The target was ribonuclease HII, with this sequence: MKSNDYTIASLKEKVREMNQAELIDFFEEESRSGALKVKQARVKQIAQETQAIHEYEQMLEYERRYNGKVVCGIDEVGRGPLAGPVIACAVILNDGHHYIGLNDSKQLSKHKRASLYDALTQSVTYAIGAASVEEIDKFNIYEATKLAMHRAIDKLPVKPDVLLIDAMNLNTGLIEESIIKGDAKSVSIAAASVIAKVYRDHLMEEIHEEFPYYDFNRNAGYGTKRHLDGLMQYGITAHHRKSFEPIKSMIKTEENAKTITKPS

The starting minibinder was: SEEEMSELYKLFLLAYKMKKGVPLTKEEAEEAAKLLKKYAPNLYKEFMKVYKKQKGGENYSSEGFRKLDFSEVLSLFE

In silico complex, binder last:
């Protein structure tokens, strides 16, 4: 059957899974401008799909260096927020993996990230490590991040041979490769980034349900206008990082305010 | 920039201090005037009315400052 046998309104669905050769054949005798626009849109879509496959294959360069070894990608989320834990994820890809469209978690739409999260968590081997607000304050954000990463690795059901880590060293004694912008260069790190981001966003949504004045369901604890407005009106919660500015200085200010208002 | 973000957090802290009723030191009041002039010119005008009434003191009483509207400062963090 050819494109002329179909209404223009129905053509978009008909071409949805056609390759280039099928399109050329299907539209061979087509002259309607609306139908040719549908063809052109599918050609563009095929080109975009081809590019995404190419980009995914380029992101396997580090994994391919260690063929025959158990390779683990590691990334964290939550170093910058004023509130909540830091979360790390450790990922070991499965054989036959195919997660087209993986990017730095910051560049993905919320909808696309959730879709990839569902696909990844159903198929890859992964583990989550966390460092609490209390641990961030006790140590510091750099050491707490390393703690979260160690915890993620320790929880894996399989011991890795190689760690691919986004711009960090853990000094584990395993083969470690620290990759600047690793979430853009390694599928394993990109997968860890997506899982950690969605997981931490969910935690911050739960905190928002208990502490709704800080907009945590949108800002994930970052110092946005609405978060700072909440801090100005309602003060600090147990979820706020006391070692981070402006929280640290706000604690001093609240203590000084109590002294001034006290009759003595 | 990193420099701008540092100044914005410093401005937020000064605004918080004023809202909580903690007196400003001379140095803090001068810094608030500088940062408000740069980042929040409408609030700067209202701040200066209060600041000028107290200029020359060791500490600047927060009573007039507490009544200021800090929404312009919060808007800097969008």

All structures and outcomes here were computed, so better and worse refer to predictions, not measured affinities.

## Round 1: Position 62

We began with leucine in place of the binder's Ser62, which had no steady contact with the target. Predicted affinity was essentially unchanged, and the starting design remained the template. Leucine made no lasting contact either, probably being too far away.

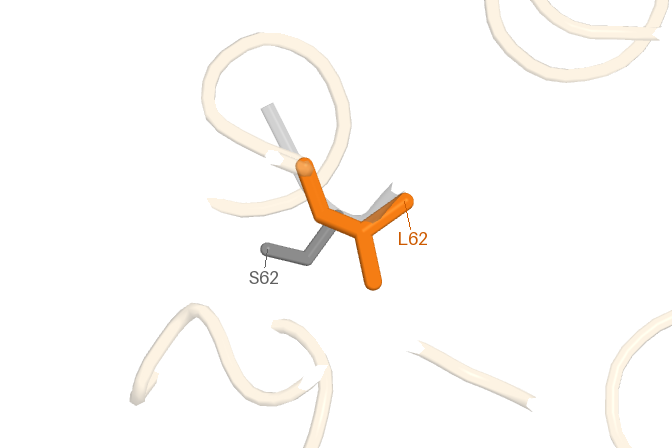
Leucine (orange) in place of Ser62 (gray), with no target residue (blue in other close-ups) near enough to draw. Each close-up shows one of several predicted models, with close polar atoms joined by dashes; only those that persist from model to model count as bonds in the text.

## Round 2: Position 74

Next came phenylalanine in place of Leu74, which rested against the target's Leu228 and Asp229 from helix 5. This variant was predicted to bind worse and was dropped. The ring kept Asp229 but traded Leu228 for Met232, suggesting a poor fit in leucine's space.

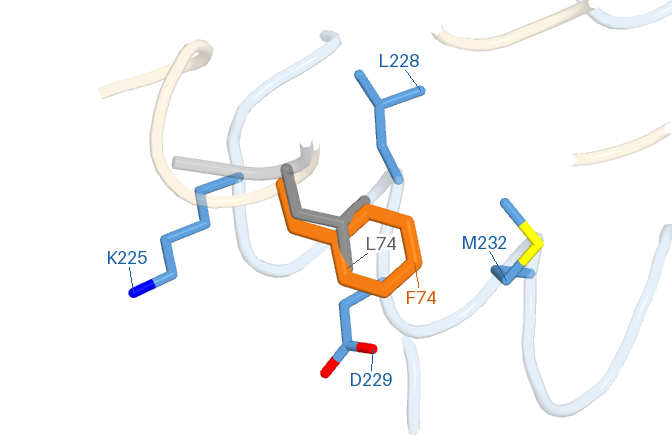
Phenylalanine in place of Leu74, with target Lys225, Leu228, Asp229 and Met232.

## Round 3: Position 7

Alanine went in place of Glu7, a helix 1 residue with no stable target contact. Predicted affinity increased, and Ala7 joined the template. Alanine also stayed clear of the target, so the contacts did not explain the gain.

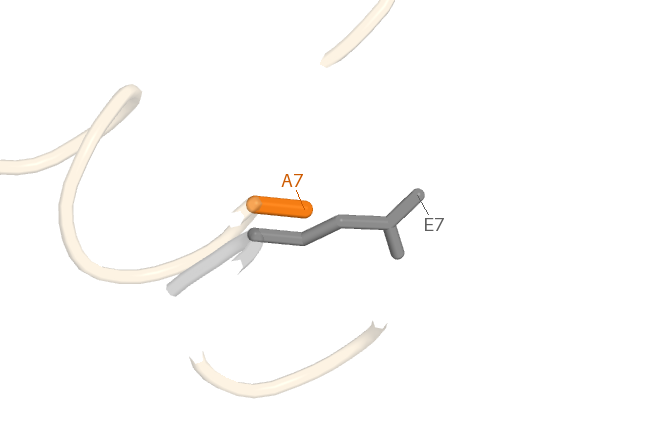
Alanine in place of Glu7, with no target residue close enough to show.

## Round 4: Positions 74 and 77

This round put methionine in place of Leu74 and tyrosine in place of Phe77. Leu74 had touched the target's Lys225, Leu228 and Asp229, while Phe77 met Leu228 and shared a backbone hydrogen bond with Lys225. The pair came out far behind in the prediction. Met74 lost Lys225, while Tyr77 kept the old contacts and also leaned on Lys225. These modest shifts hardly explained the drop, and neither mutation could be blamed alone.

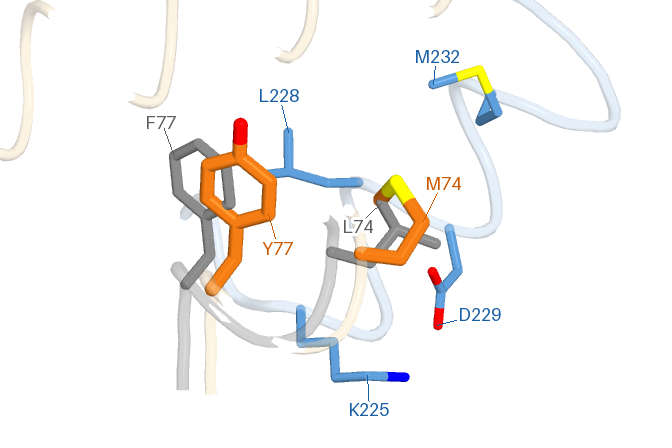
Methionine in place of Leu74 and tyrosine in place of Phe77, near target Lys225, Leu228 and Asp229.

## Round 5: Position 77

Glutamine was then tried in place of Phe77, that partner of target Lys225 and Leu228. The prediction hardly moved, and phenylalanine stayed. Gln77 only grazed Lys225, but the binder's Leu8, Tyr9 and Phe12 gained contacts with target Leu228, Glu245 and Leu231, respectively, perhaps compensating.

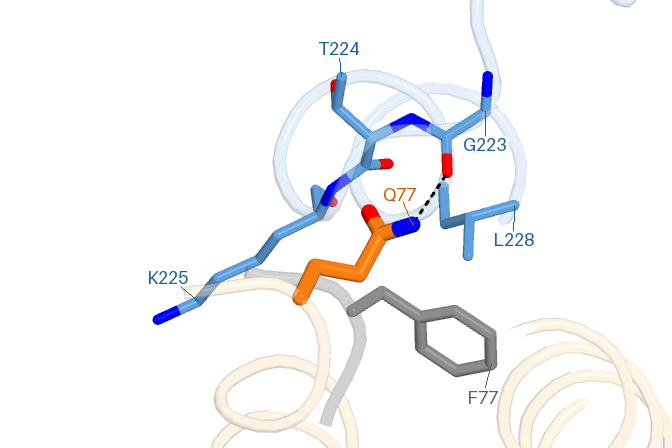
Glutamine in place of Phe77, with target Gly223, Thr224, Lys225 and Leu228.

## Round 6: Positions 12 and 70

Arginine in place of Phe12 came with isoleucine in place of Phe70. Phe12, on helix 1, had nestled among target Leu228, Met232, Pro246 and Met250, while the loop residue Phe70 brushed Met232. Predicted affinity decreased sharply. The binder could no longer be placed reliably on the target. A charge in that hydrophobic patch was a plausible cause, though the mutations were not separated.

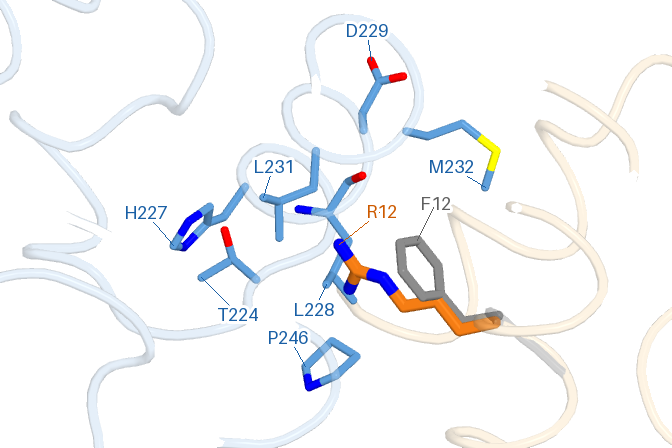
Arginine in place of Phe12, overlaid on the earlier pose, with target Leu228, Leu231, Met232 and Pro246.

## Round 7: Position 16

Further along helix 1, tryptophan went in place of Tyr16, which lay against target Met232, Met250, Thr253 and Glu254 and hydrogen-bonded to Glu254. The mutation was predicted to boost binding and was carried forward. Trp16 kept those neighbors without the hydrogen bond, so its broader ring may have covered the methionines better. Nearby, the binder's Leu13 and Val22 shifted contacts.

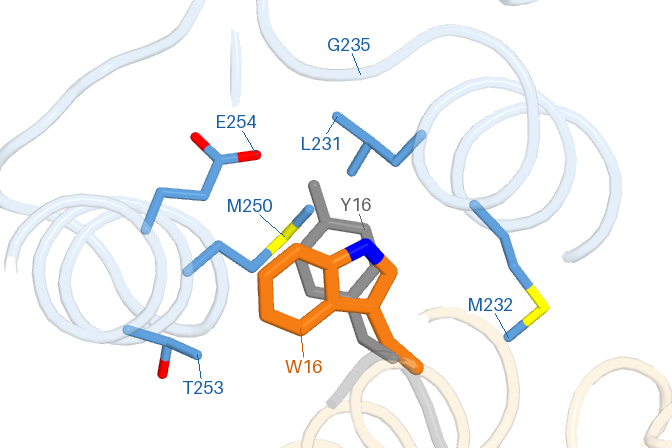
Tryptophan in place of Tyr16, among target Met232, Met250, Thr253 and Glu254.

## Round 8: Positions 13 and 22

Here we had valine in place of Leu13, which touched target Ser249 and Met250, and phenylalanine in place of Val22, a loop residue against target Thr253. The pair came out ahead in the prediction, and both entered the template. Val13 met Pro246 and Ser249, Phe22 spanned Thr253 and Ala257, and the binder's Lys20 gained a hydrogen bond to the target's Met232 backbone. Any of these could have helped.

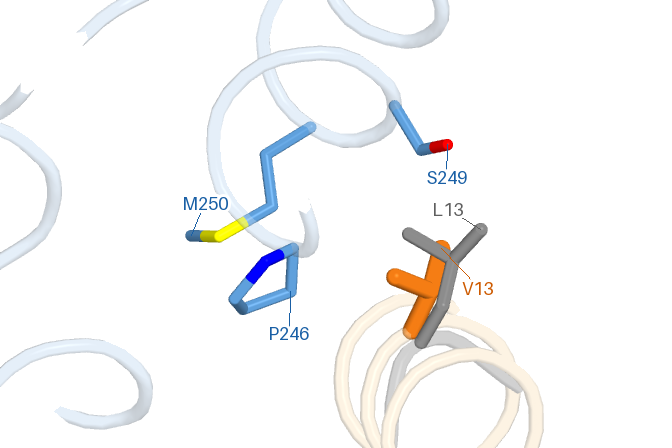
Valine in place of Leu13, beside target Pro246, Ser249 and Met250.

## Round 9: Positions 12 and 74

Tyrosine went in place of both Phe12, which contacted target Leu228, Met232 and Pro246, and Leu74, which contacted Lys225, Leu228 and Asp229. Together they were predicted to diminish binding. Tyr12 added Leu231 and hydrogen bonds to the target backbone, but Tyr74 reached only Met232. The binder's Phe77 and Glu78 lost their bonds to Lys225, suggesting a displaced tail.

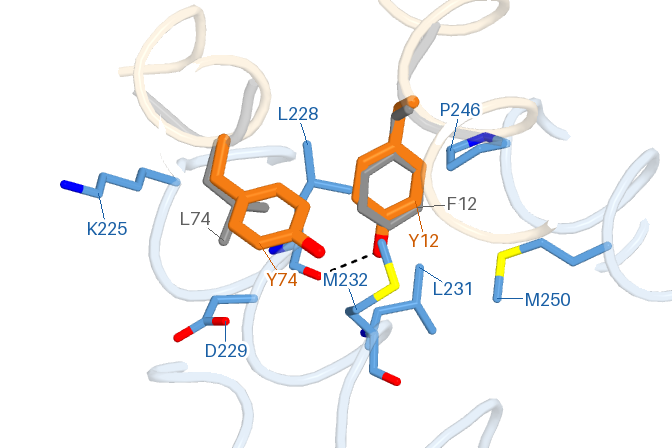
Tyrosines in place of Phe12 and Leu74, with target Lys225, Leu228, Met232 and Pro246.

## Round 10: Positions 15 and 22

Leucine in place of Ala15 accompanied valine in place of Phe22. Ala15 had skimmed target Met232, and Phe22 had covered Thr253 and Ala257. Predicted affinity decreased. Leu15 still only skimmed Met232, Val22 scarcely reached Thr253, and the binder's Lys20 lost its hydrogen bond to Met232. Losing the ring may have mattered, but so may the added bulk at position 15.

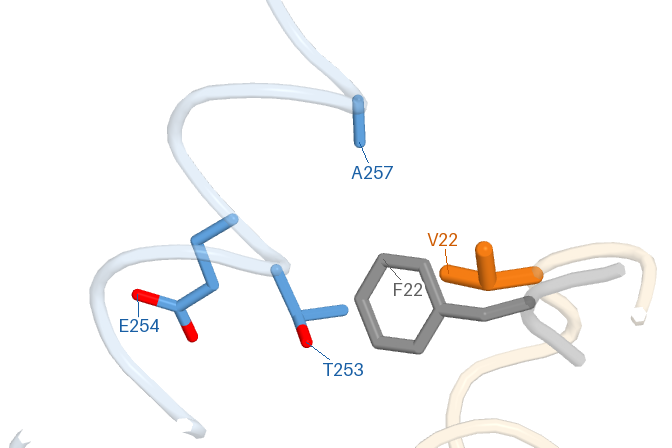
Valine in place of Phe22, near target Thr253, Glu254 and Ala257.

## Round 11: Positions 9 and 16

This round combined arginine in place of Tyr9 with aspartate in place of Trp16. Tyr9 had sat against target Glu245 and Pro246, and Trp16 against Met232, Met250, Thr253 and Glu254. The variant was predicted to bind far worse. Arg9 kept only Glu245, Asp16 made glancing contacts, and the binder's Lys20 and Glu78 lost polar links. A short, charged side chain probably suited the methionines poorly, although Arg9 could have contributed.

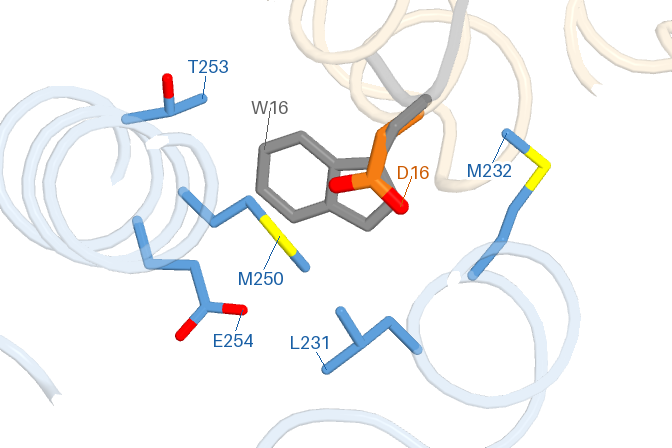
Aspartate in place of Trp16, with target Leu231, Met232, Met250, Thr253 and Glu254.

## Round 12: Position 12

Tyrosine now went alone in place of Phe12, the neighbor of target Leu228, Met232 and Pro246. It came out level in the prediction, so Phe12 stayed. Tyr12 again added Leu231 and hydrogen bonds to the Leu228 and Met232 backbones, perhaps just repaying the cost of burying a hydroxyl. That pointed to Tyr74 as the likely liability in round 9.

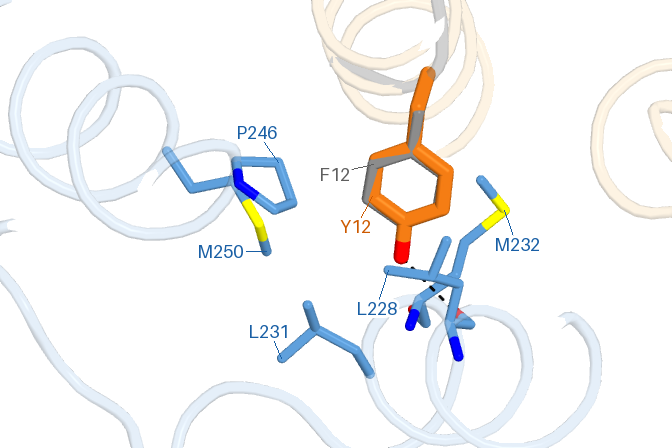
Tyrosine in place of Phe12, among target Leu228, Leu231, Met232 and Pro246.

## Round 13: Position 78

At the binder's tip came tryptophan in place of Glu78, which formed a salt bridge with target Lys225. Predicted affinity held about steady, and the template was unchanged. Trp78 lay against target Tyr222 and Thr224, possibly offsetting the loss of both the salt bridge and Phe77's backbone hydrogen bond.

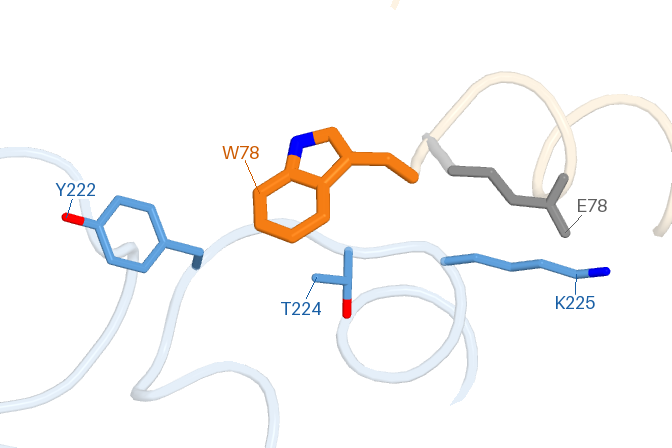
Tryptophan in place of Glu78, with target Tyr222, Thr224 and Lys225.

## Round 14: Positions 15 and 70

Arginine in place of Ala15 was paired with tyrosine in place of Phe70. Both old residues had touched target Met232, alanine only lightly. The prediction put this variant far behind. Arg15 pressed against Met232, but Tyr70 lost steady contact, the binder's Lys20 lost its bond to Met232, and its Leu74 left Leu228 and Asp229. Crowding by either mutation might have shifted the binder.

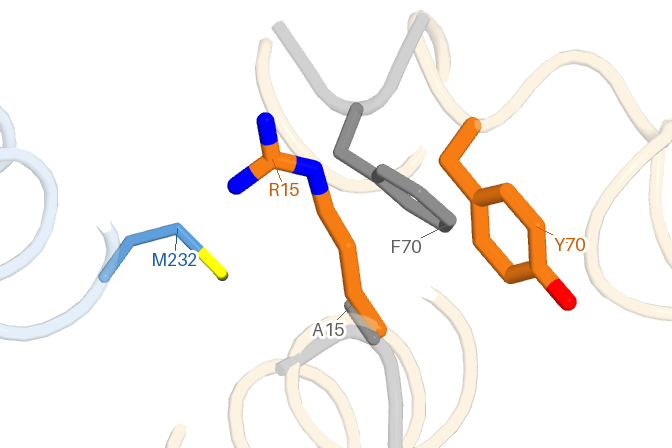
Arginine in place of Ala15 and tyrosine in place of Phe70, beside target Met232.

## What the predictions favored

The best design, from round 8, carried Ala7, Val13, Trp16 and Phe22. It had a confidently modelled interface and was predicted to bind far better than the start.

Its sequence was: SEEEMSALYKLFVLAWKMKKGFPLTKEEAEEAAKLLKKYAPNLYKEFMKVYKKQKGGENYSSEGFRKLDFSEVLSLFE

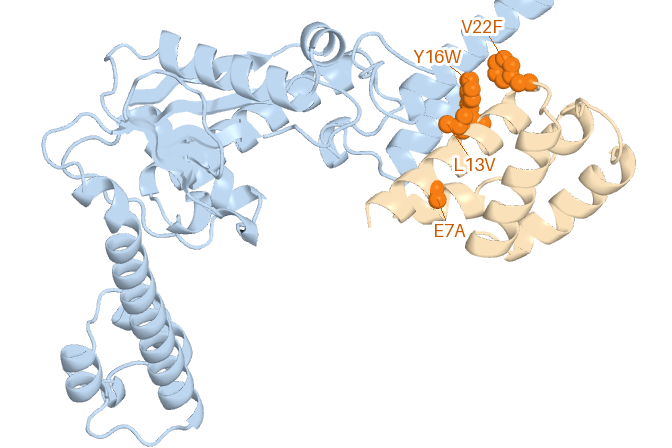
The final complex, with the target pale blue, the binder pale orange and the changed side chains as orange spheres.

The predictions favored aromatic side chains on helix 1 over the target's hydrophobic Leu228, Met232, Pro246 and Met250: phenylalanine or tyrosine at binder position 12, and tryptophan at 16. Val13 and Phe22 helped as a pair, and Ala7 helped without touching the target. Leucine suited position 74, against target Leu228 and Asp229, while positions 77 and 78 tolerated glutamine and tryptophan, respectively.

The predictions argued against aromatic rings at 74 and, with the caution due to paired mutations, against charges at 12, 15 or 16. Above all, they favored well-fitted nonpolar side chains around the target's Leu228 and Met232.